Designing a minibinder for a Laroyevirus protein

The surface this binder covers is a stretch of loops and helices, rich in aromatic side chains and dotted with charges. It belongs to a gamma-glutamylcyclotransferase AIG2-like domain-containing protein from Laroyevirus, which the 94-residue minibinder meets with its helices and C-terminal tail. All structures and outcomes here are computed, reflecting predicted interface quality with no experiment behind them.

Target sequence: MTEPKFIPVFTYGTLREGQYNAKMLAGGVESAFDATVKGFTLYANTSDSYPYLVKDETATEPVKGTLYLLNADHPAFLKADRMELGAGYNREIIKVDVTDKRGEVHEIDAICWTWNRPQWLGARIPDGDWIAYAETHSPVFFRANSRNWK

Starting binder: MDEELEKIADEVLEILKDFGHEEVEEIQEKLSLEELLRLFRVILKRFGVEEEFEEFLKRKGMKEDEAANHFVQFLVAVVAEKAAEEGEEYYLPG

Folding the sequences together gives this model.
Amino acid sequence: MTEPKFIPVFTYGTLREGQYNAKMLAGGVESAFDATVKGFTLYANTSDSYPYLVKDETATEPVKGTLYLLNADHPAFLKADRMELGAGYNREIIKVDVTDKRGEVHEIDAICWTWNRPQWLGARIPDGDWIAYAETHSPVFFRANSRNWK
Amino acid sequence: MDEELEKIADEVLEILKDFGHEEVEEIQEKLSLEELLRLFRVILKRFGVEEEFEEFLKRKGMKEDEAANHFVQFLVAVVAEKAAEEGEEYYLPG
């Protein structure tokens, strides 16, 4: 048996560590790191329920997220991919700045689900930080993003 | 019409279980604004979140017809909240 491979995935919203959807990935995560991406701007959807990552060459602020190394033999990646593609996101490879456990920053290629349909964009999320935005702007009926799940 | 809207609501909710946002958008495009508003209210009533929705509109300064134009984005939020309350799996994108 060959050694297992892993899939680097950058997440900026509901899949970030500690967020509602992170449990979708939990069985497949080999490692998780703080990470940022440049050249994008983060927007909320119109219900403030989930974010969009939009390419923006004029962006001056990095977008914050989690870089996961997902076990390629675990269904977590395919499950997340099916969800994001079903929701209309685009899968692409982007360059991500990852902070390792020693605090050193490395640039790597990672899979990310991005957005290119401007008619759906709500408010621009300041500081590229979905978690901070969701804590103060989520509507009452989808507070799931801010709860500990069983 | 109410019977038809109930069937469309069933269809939309079933599609959302499998993350078919674009398929729901296609259904949305076939409905008039009046039909969308009625359908949206049918679903909000089923989930018992009409008051929460009204409060959200007030906070955002948003009219109901504007919200109905983004039908899928609100439905996904309502479905996810209810699934969480019932211990069922449903995942928000993004």

Each variant is made by editing the parent, the best binder so far, and is compared with it.

1. Can the Leu92 to His variant out-bind the parent? No, it is predicted to fall short. In the binder's tail, Leu92 rests against target Thr14 and Tyr20 while its backbone hydrogen-bonds to target Thr14 and Asn21. With histidine, the binder cannot be placed reliably, which suggests that a polar ring suits this spot poorly.

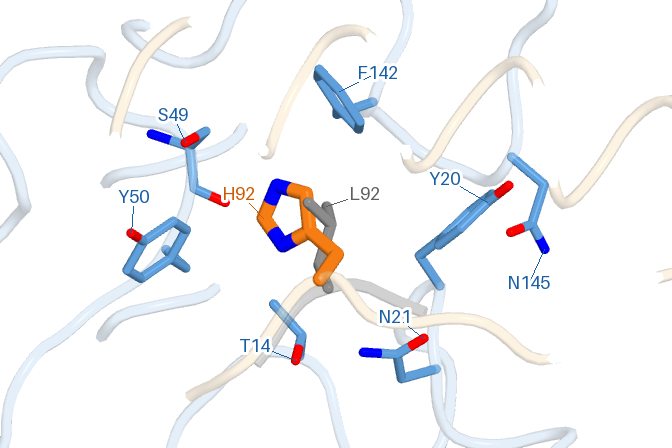
Leu92 to His near target Thr14, Tyr20 and Asn21, with the old side chain gray, the new one orange and target residues blue. Only one of the repeated predictions is pictured each time, with dashes for its possible hydrogen bonds; the discussion ignores those that don't recur across predictions.

2. Is Gly94 to Leu an upgrade or a downgrade? A predicted downgrade. The binder's last residue uses its backbone to hydrogen-bond with target Thr14 and Glu84. Leucine leaves the binding arrangement uncertain, probably because so close an approach allows no room for a bulky side chain.

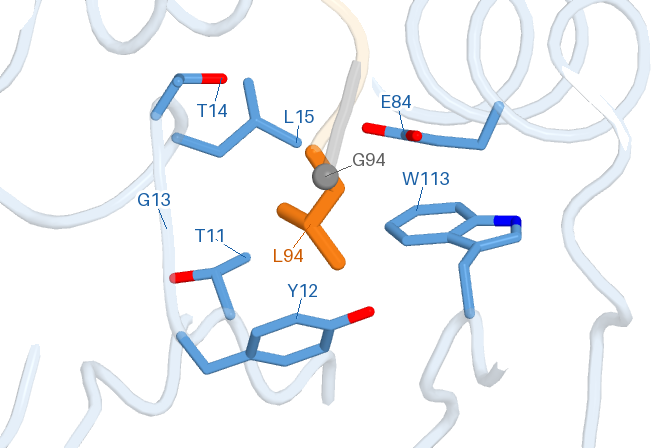
Gly94 to Leu, near target Gly13, Thr14 and Glu84.

3. Should we expect Glu25 to Gln to boost binding? No, expect little change. On binder helix 2, glutamine keeps the contact with target Trp120 but gives up the salt bridge to target Arg117. Binder Glu22 picks up that bridge, which may offset the loss. The parent stays.

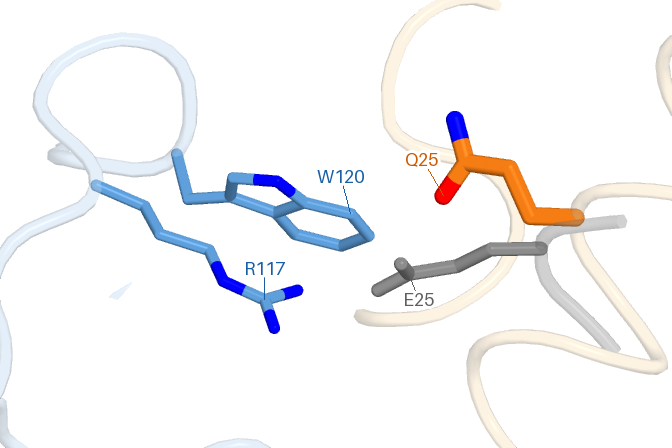
Glu25 to Gln, beside target Arg117 and Trp120.

4. Do Phe19 to Tyr and Glu81 to Tyr together favor or disfavor binding? They favor it in the prediction, and this variant becomes the parent. In a binder loop, Tyr19 keeps phenylalanine's contact with target Met83 and also reaches Gly86. On binder helix 5, Tyr81 still lies against target Phe141 and Phe142, but gives up glutamate's salt bridge to target Arg147 and hydrogen bonds to the backbone of Arg143 and Ala144. A ring may suit those aromatic neighbors, though neither edit can be credited alone.

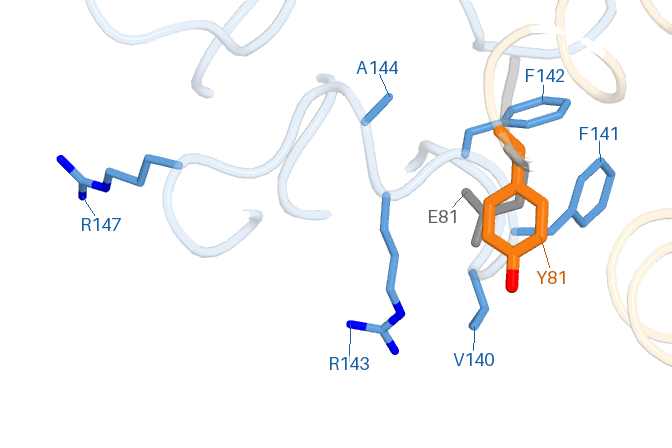
Glu81 to Tyr, near target Phe141, Phe142 and Arg147.

5. Plainly, does Tyr91 to Ile help or harm? It harms predicted binding. This tail tyrosine spreads across target Tyr20, Asn21, Lys23 and Met24, whereas isoleucine holds no lasting contact. The shorter, branched side chain seems unable to span the patch.

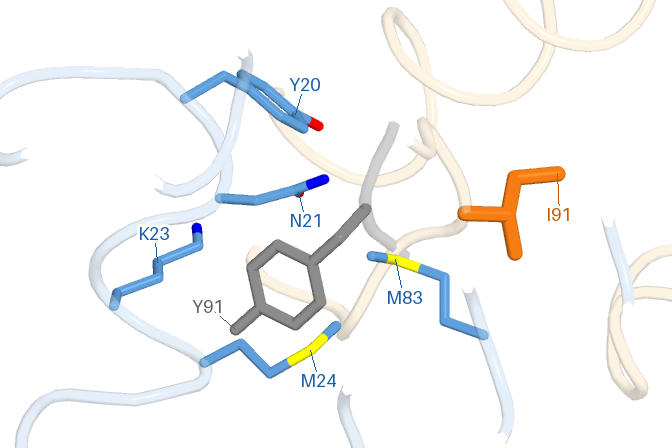
Tyr91 to Ile, near target Tyr20, Asn21, Lys23 and Met24.

6. Is Phe53 to Glu a gain-of-affinity edit? No, predicted affinity is about the same, and the edit is not kept. Either residue, on binder helix 4, only grazes target Phe141, which may be why so drastic a chemical change matters so little.

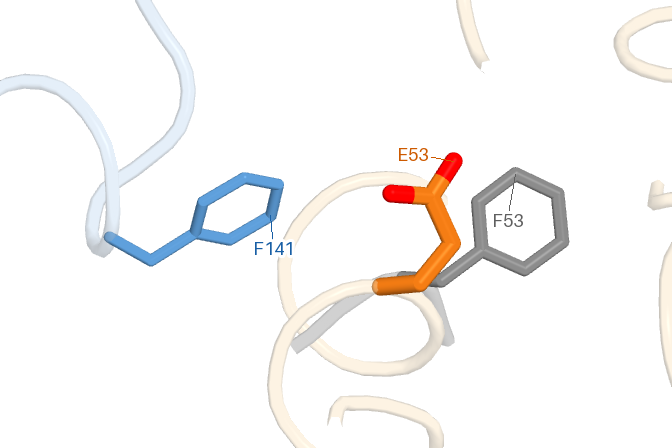
Phe53 to Glu, beside target Phe141.

7. Can the Tyr19 to Leu variant out-bind the parent? No, its computed binding is weaker. Leucine still meets target Met83 but no longer Gly86, and binder His21 loses its backbone hydrogen bond to that glycine. The larger ring may help seat this part of the binder.

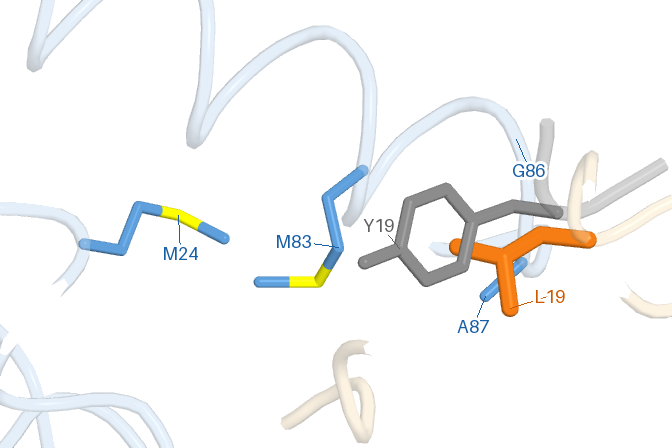
Tyr19 to Leu, near target Met83, Gly86 and Ala87.

8. For binding, is Lys60 to Phe an upgrade or a downgrade? A downgrade, as modelled. Lysine, on binder helix 4, forms a salt bridge with target Asp48, while phenylalanine leans on target Pro139 instead. The new hydrophobic contact apparently cannot repay the lost charge pair.

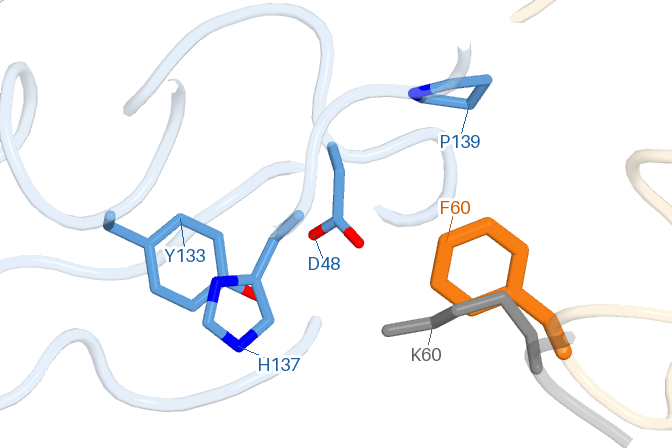
Lys60 to Phe, near target Asp48 and Pro139.

9. Should we expect Tyr91 to Leu to boost binding? No, expect a decline. Where tyrosine covers target Tyr20, Asn21, Lys23 and Met24, leucine merely brushes Tyr20, Asn21 and Met83. Taken with isoleucine, this suggests that being hydrophobic is not enough, and that the ring's breadth matters.

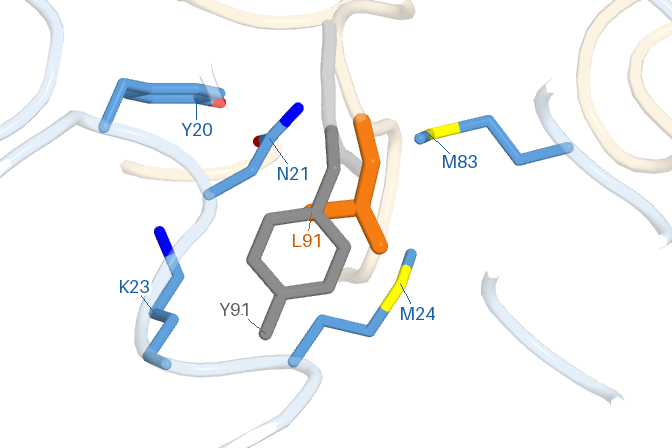
Tyr91 to Leu, near target Tyr20, Asn21 and Met83.

10. Does Phe74 to Leu favor or disfavor binding? It is predicted to disfavor it. From binder helix 5, phenylalanine presses on target Thr46 and Ser47. Leucine hardly reaches Ser47, and binder Gln73 loses its backbone hydrogen bond to that serine. The smaller side chain probably leaves this target loop less well supported.

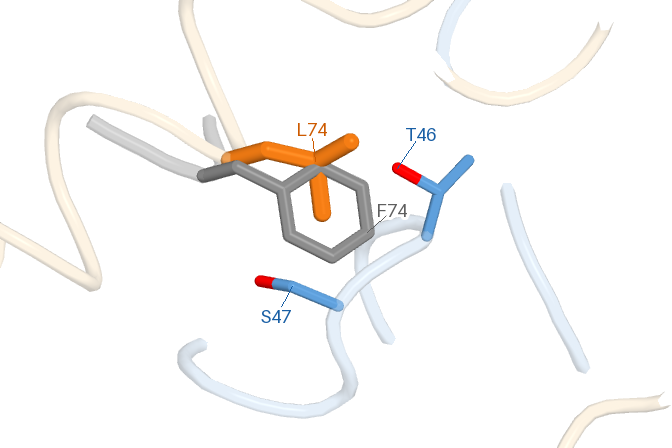
Phe74 to Leu, beside target Thr46 and Ser47.

11. Does Pro93 to Trp help or harm? It harms predicted binding severely. The tail proline nestles among target Tyr50, Ala87 and Tyr89, its backbone hydrogen-bonded to target Thr14. With tryptophan, no dependable structure of the complex emerges. Added bulk and the loss of proline's backbone constraint are both plausible causes.

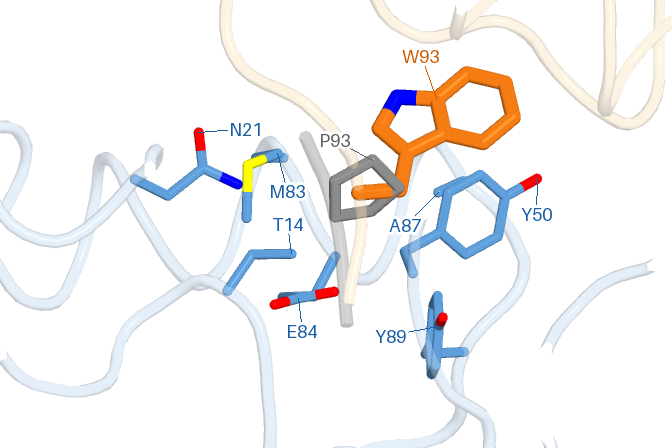
Pro93 to Trp, near target Thr14, Tyr50, Ala87 and Tyr89.

12. Is Leu92 to Phe a gain-of-affinity edit? No, it reduces predicted affinity. Phenylalanine preserves the backbone hydrogen bonds to target Thr14 and Asn21 and adds a contact with target Phe142, but binder Tyr81 loses its own contact with that residue. The new ring may simply displace an existing partner.

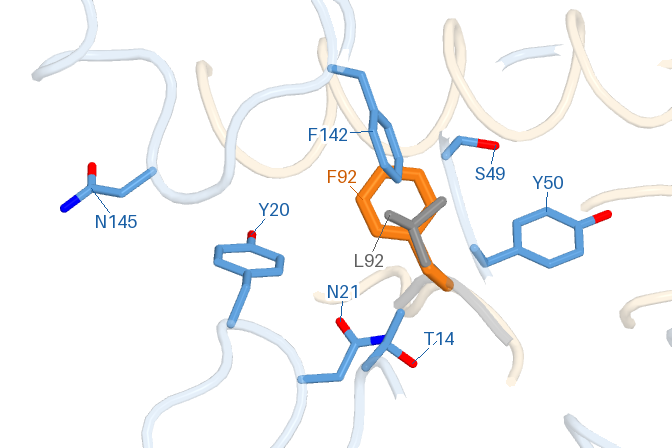
Leu92 to Phe, near target Thr14, Asn21 and Phe142.

13. Can the Tyr81 to Phe variant out-bind the parent? No, the prediction is a tie, so tyrosine stays. The ring keeps target Phe142 and exchanges target Phe141 for Trp149. With aromatic partners available either way, the hydroxyl appears dispensable.

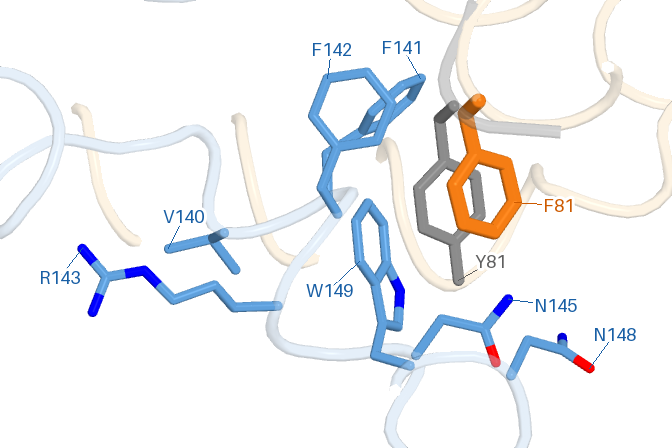
Tyr81 to Phe, near target Phe141, Phe142 and Trp149.

14. Is Tyr19 to Glu with Leu92 to Val an upgrade or a downgrade? A large predicted downgrade. Binder Glu19 keeps target Met83 but loses Gly86. Also gone are binder His21's bond to that glycine and binder Asp18's salt bridge to target Arg82. Binder Val92 retains its backbone bonds, but its packing shifts from target Thr14 to Tyr20, Tyr50 and Phe142. A charge beside methionine may be unwelcome, though the blame cannot be divided between the edits.

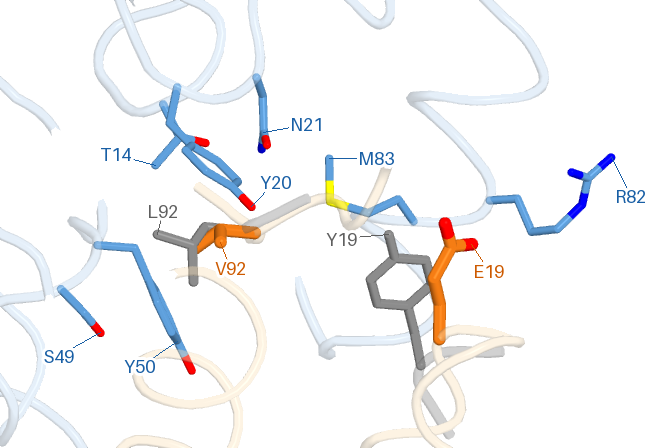
Leu92 to Val and Tyr19 to Glu, with target Thr14, Tyr20, Arg82 and Met83.

15. Should we expect Val76 to Thr to boost binding? Yes, a large boost is predicted, and this variant becomes the parent. Valine, on binder helix 5, sits against target Tyr50. Threonine only skims that ring, and binder Gln73 loses its backbone hydrogen bond to target Ser47. The edit swaps a methyl for a hydroxyl at nearly the same size, but the contacts do not explain the gain.

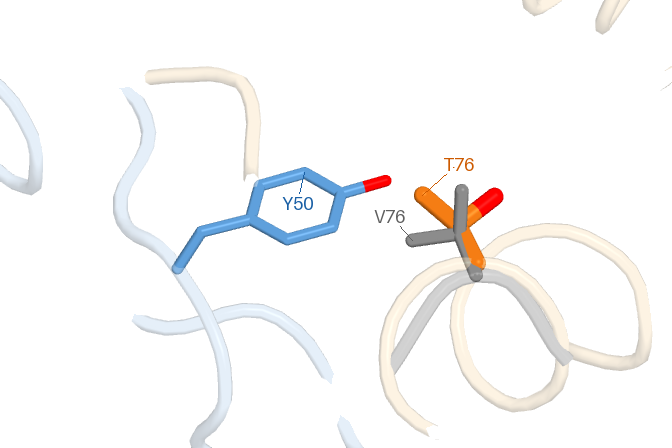
Val76 to Thr, beside target Tyr50.

16. Does His21 to Phe favor or disfavor binding? It strongly disfavors it in the prediction. Both residues, on binder helix 2, touch target Ala87, but with phenylalanine the backbone-to-backbone hydrogen bond to target Gly86 disappears. The larger, nonpolar ring may push the main chain out of position.

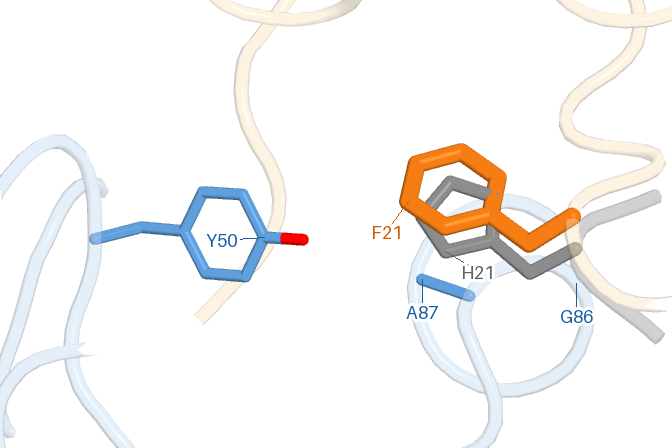
His21 to Phe, near target Tyr50, Gly86 and Ala87.

17. Plainly, does Ala84 to Arg help or harm? Neither, really, as computed, and the parent stands. On binder helix 5, both residues contact target Tyr20 and Trp149. Arginine gains no salt bridge, so its extra length and charge seem tolerated but unused.

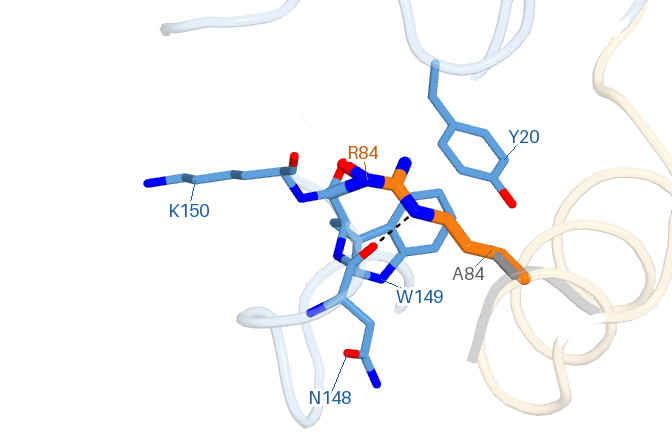
Ala84 to Arg, near target Tyr20 and Trp149.

The best design overall is variant 15, which carries Phe19 to Tyr, Val76 to Thr and Glu81 to Tyr. Its interface is modelled with confidence, and it is predicted to bind far better than the starting design.

Final binder: MDEELEKIADEVLEILKDYGHEEVEEIQEKLSLEELLRLFRVILKRFGVEEEFEEFLKRKGMKEDEAANHFVQFLTAVVAYKAAEEGEEYYLPG

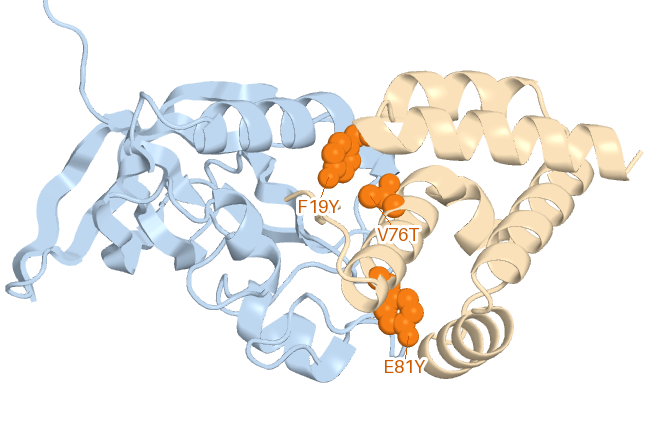
The whole final complex, with the target pale blue, the binder pale orange and the changed side chains of Tyr19, Thr76 and Tyr81 as orange spheres.

What, then, does this target want? The predictions favor a closely fitted binder tail: a broad ring at 91, leucine at 92, proline at 93 and glycine at 94, with the backbone hydrogen-bonded to target Thr14, Asn21 and Glu84. They favor binder Tyr19 and His21 against target Met83, Gly86 and Ala87, and every variant that loses the His21 backbone bond fares worse. Along the binder's later helices, they favor a positive charge at 60 facing target Asp48, phenylalanine at 74, and small, polar threonine at 76, the clearest single gain. Either tyrosine or phenylalanine serves at 81, while binder positions 25, 53 and 84 tolerate the edits tried without benefit.

The predictions argue against crowding binder positions 92 to 94, trading the rings at 19, 74 or 91 for smaller aliphatic side chains, and putting a nonpolar ring in place of binder His21 or Lys60.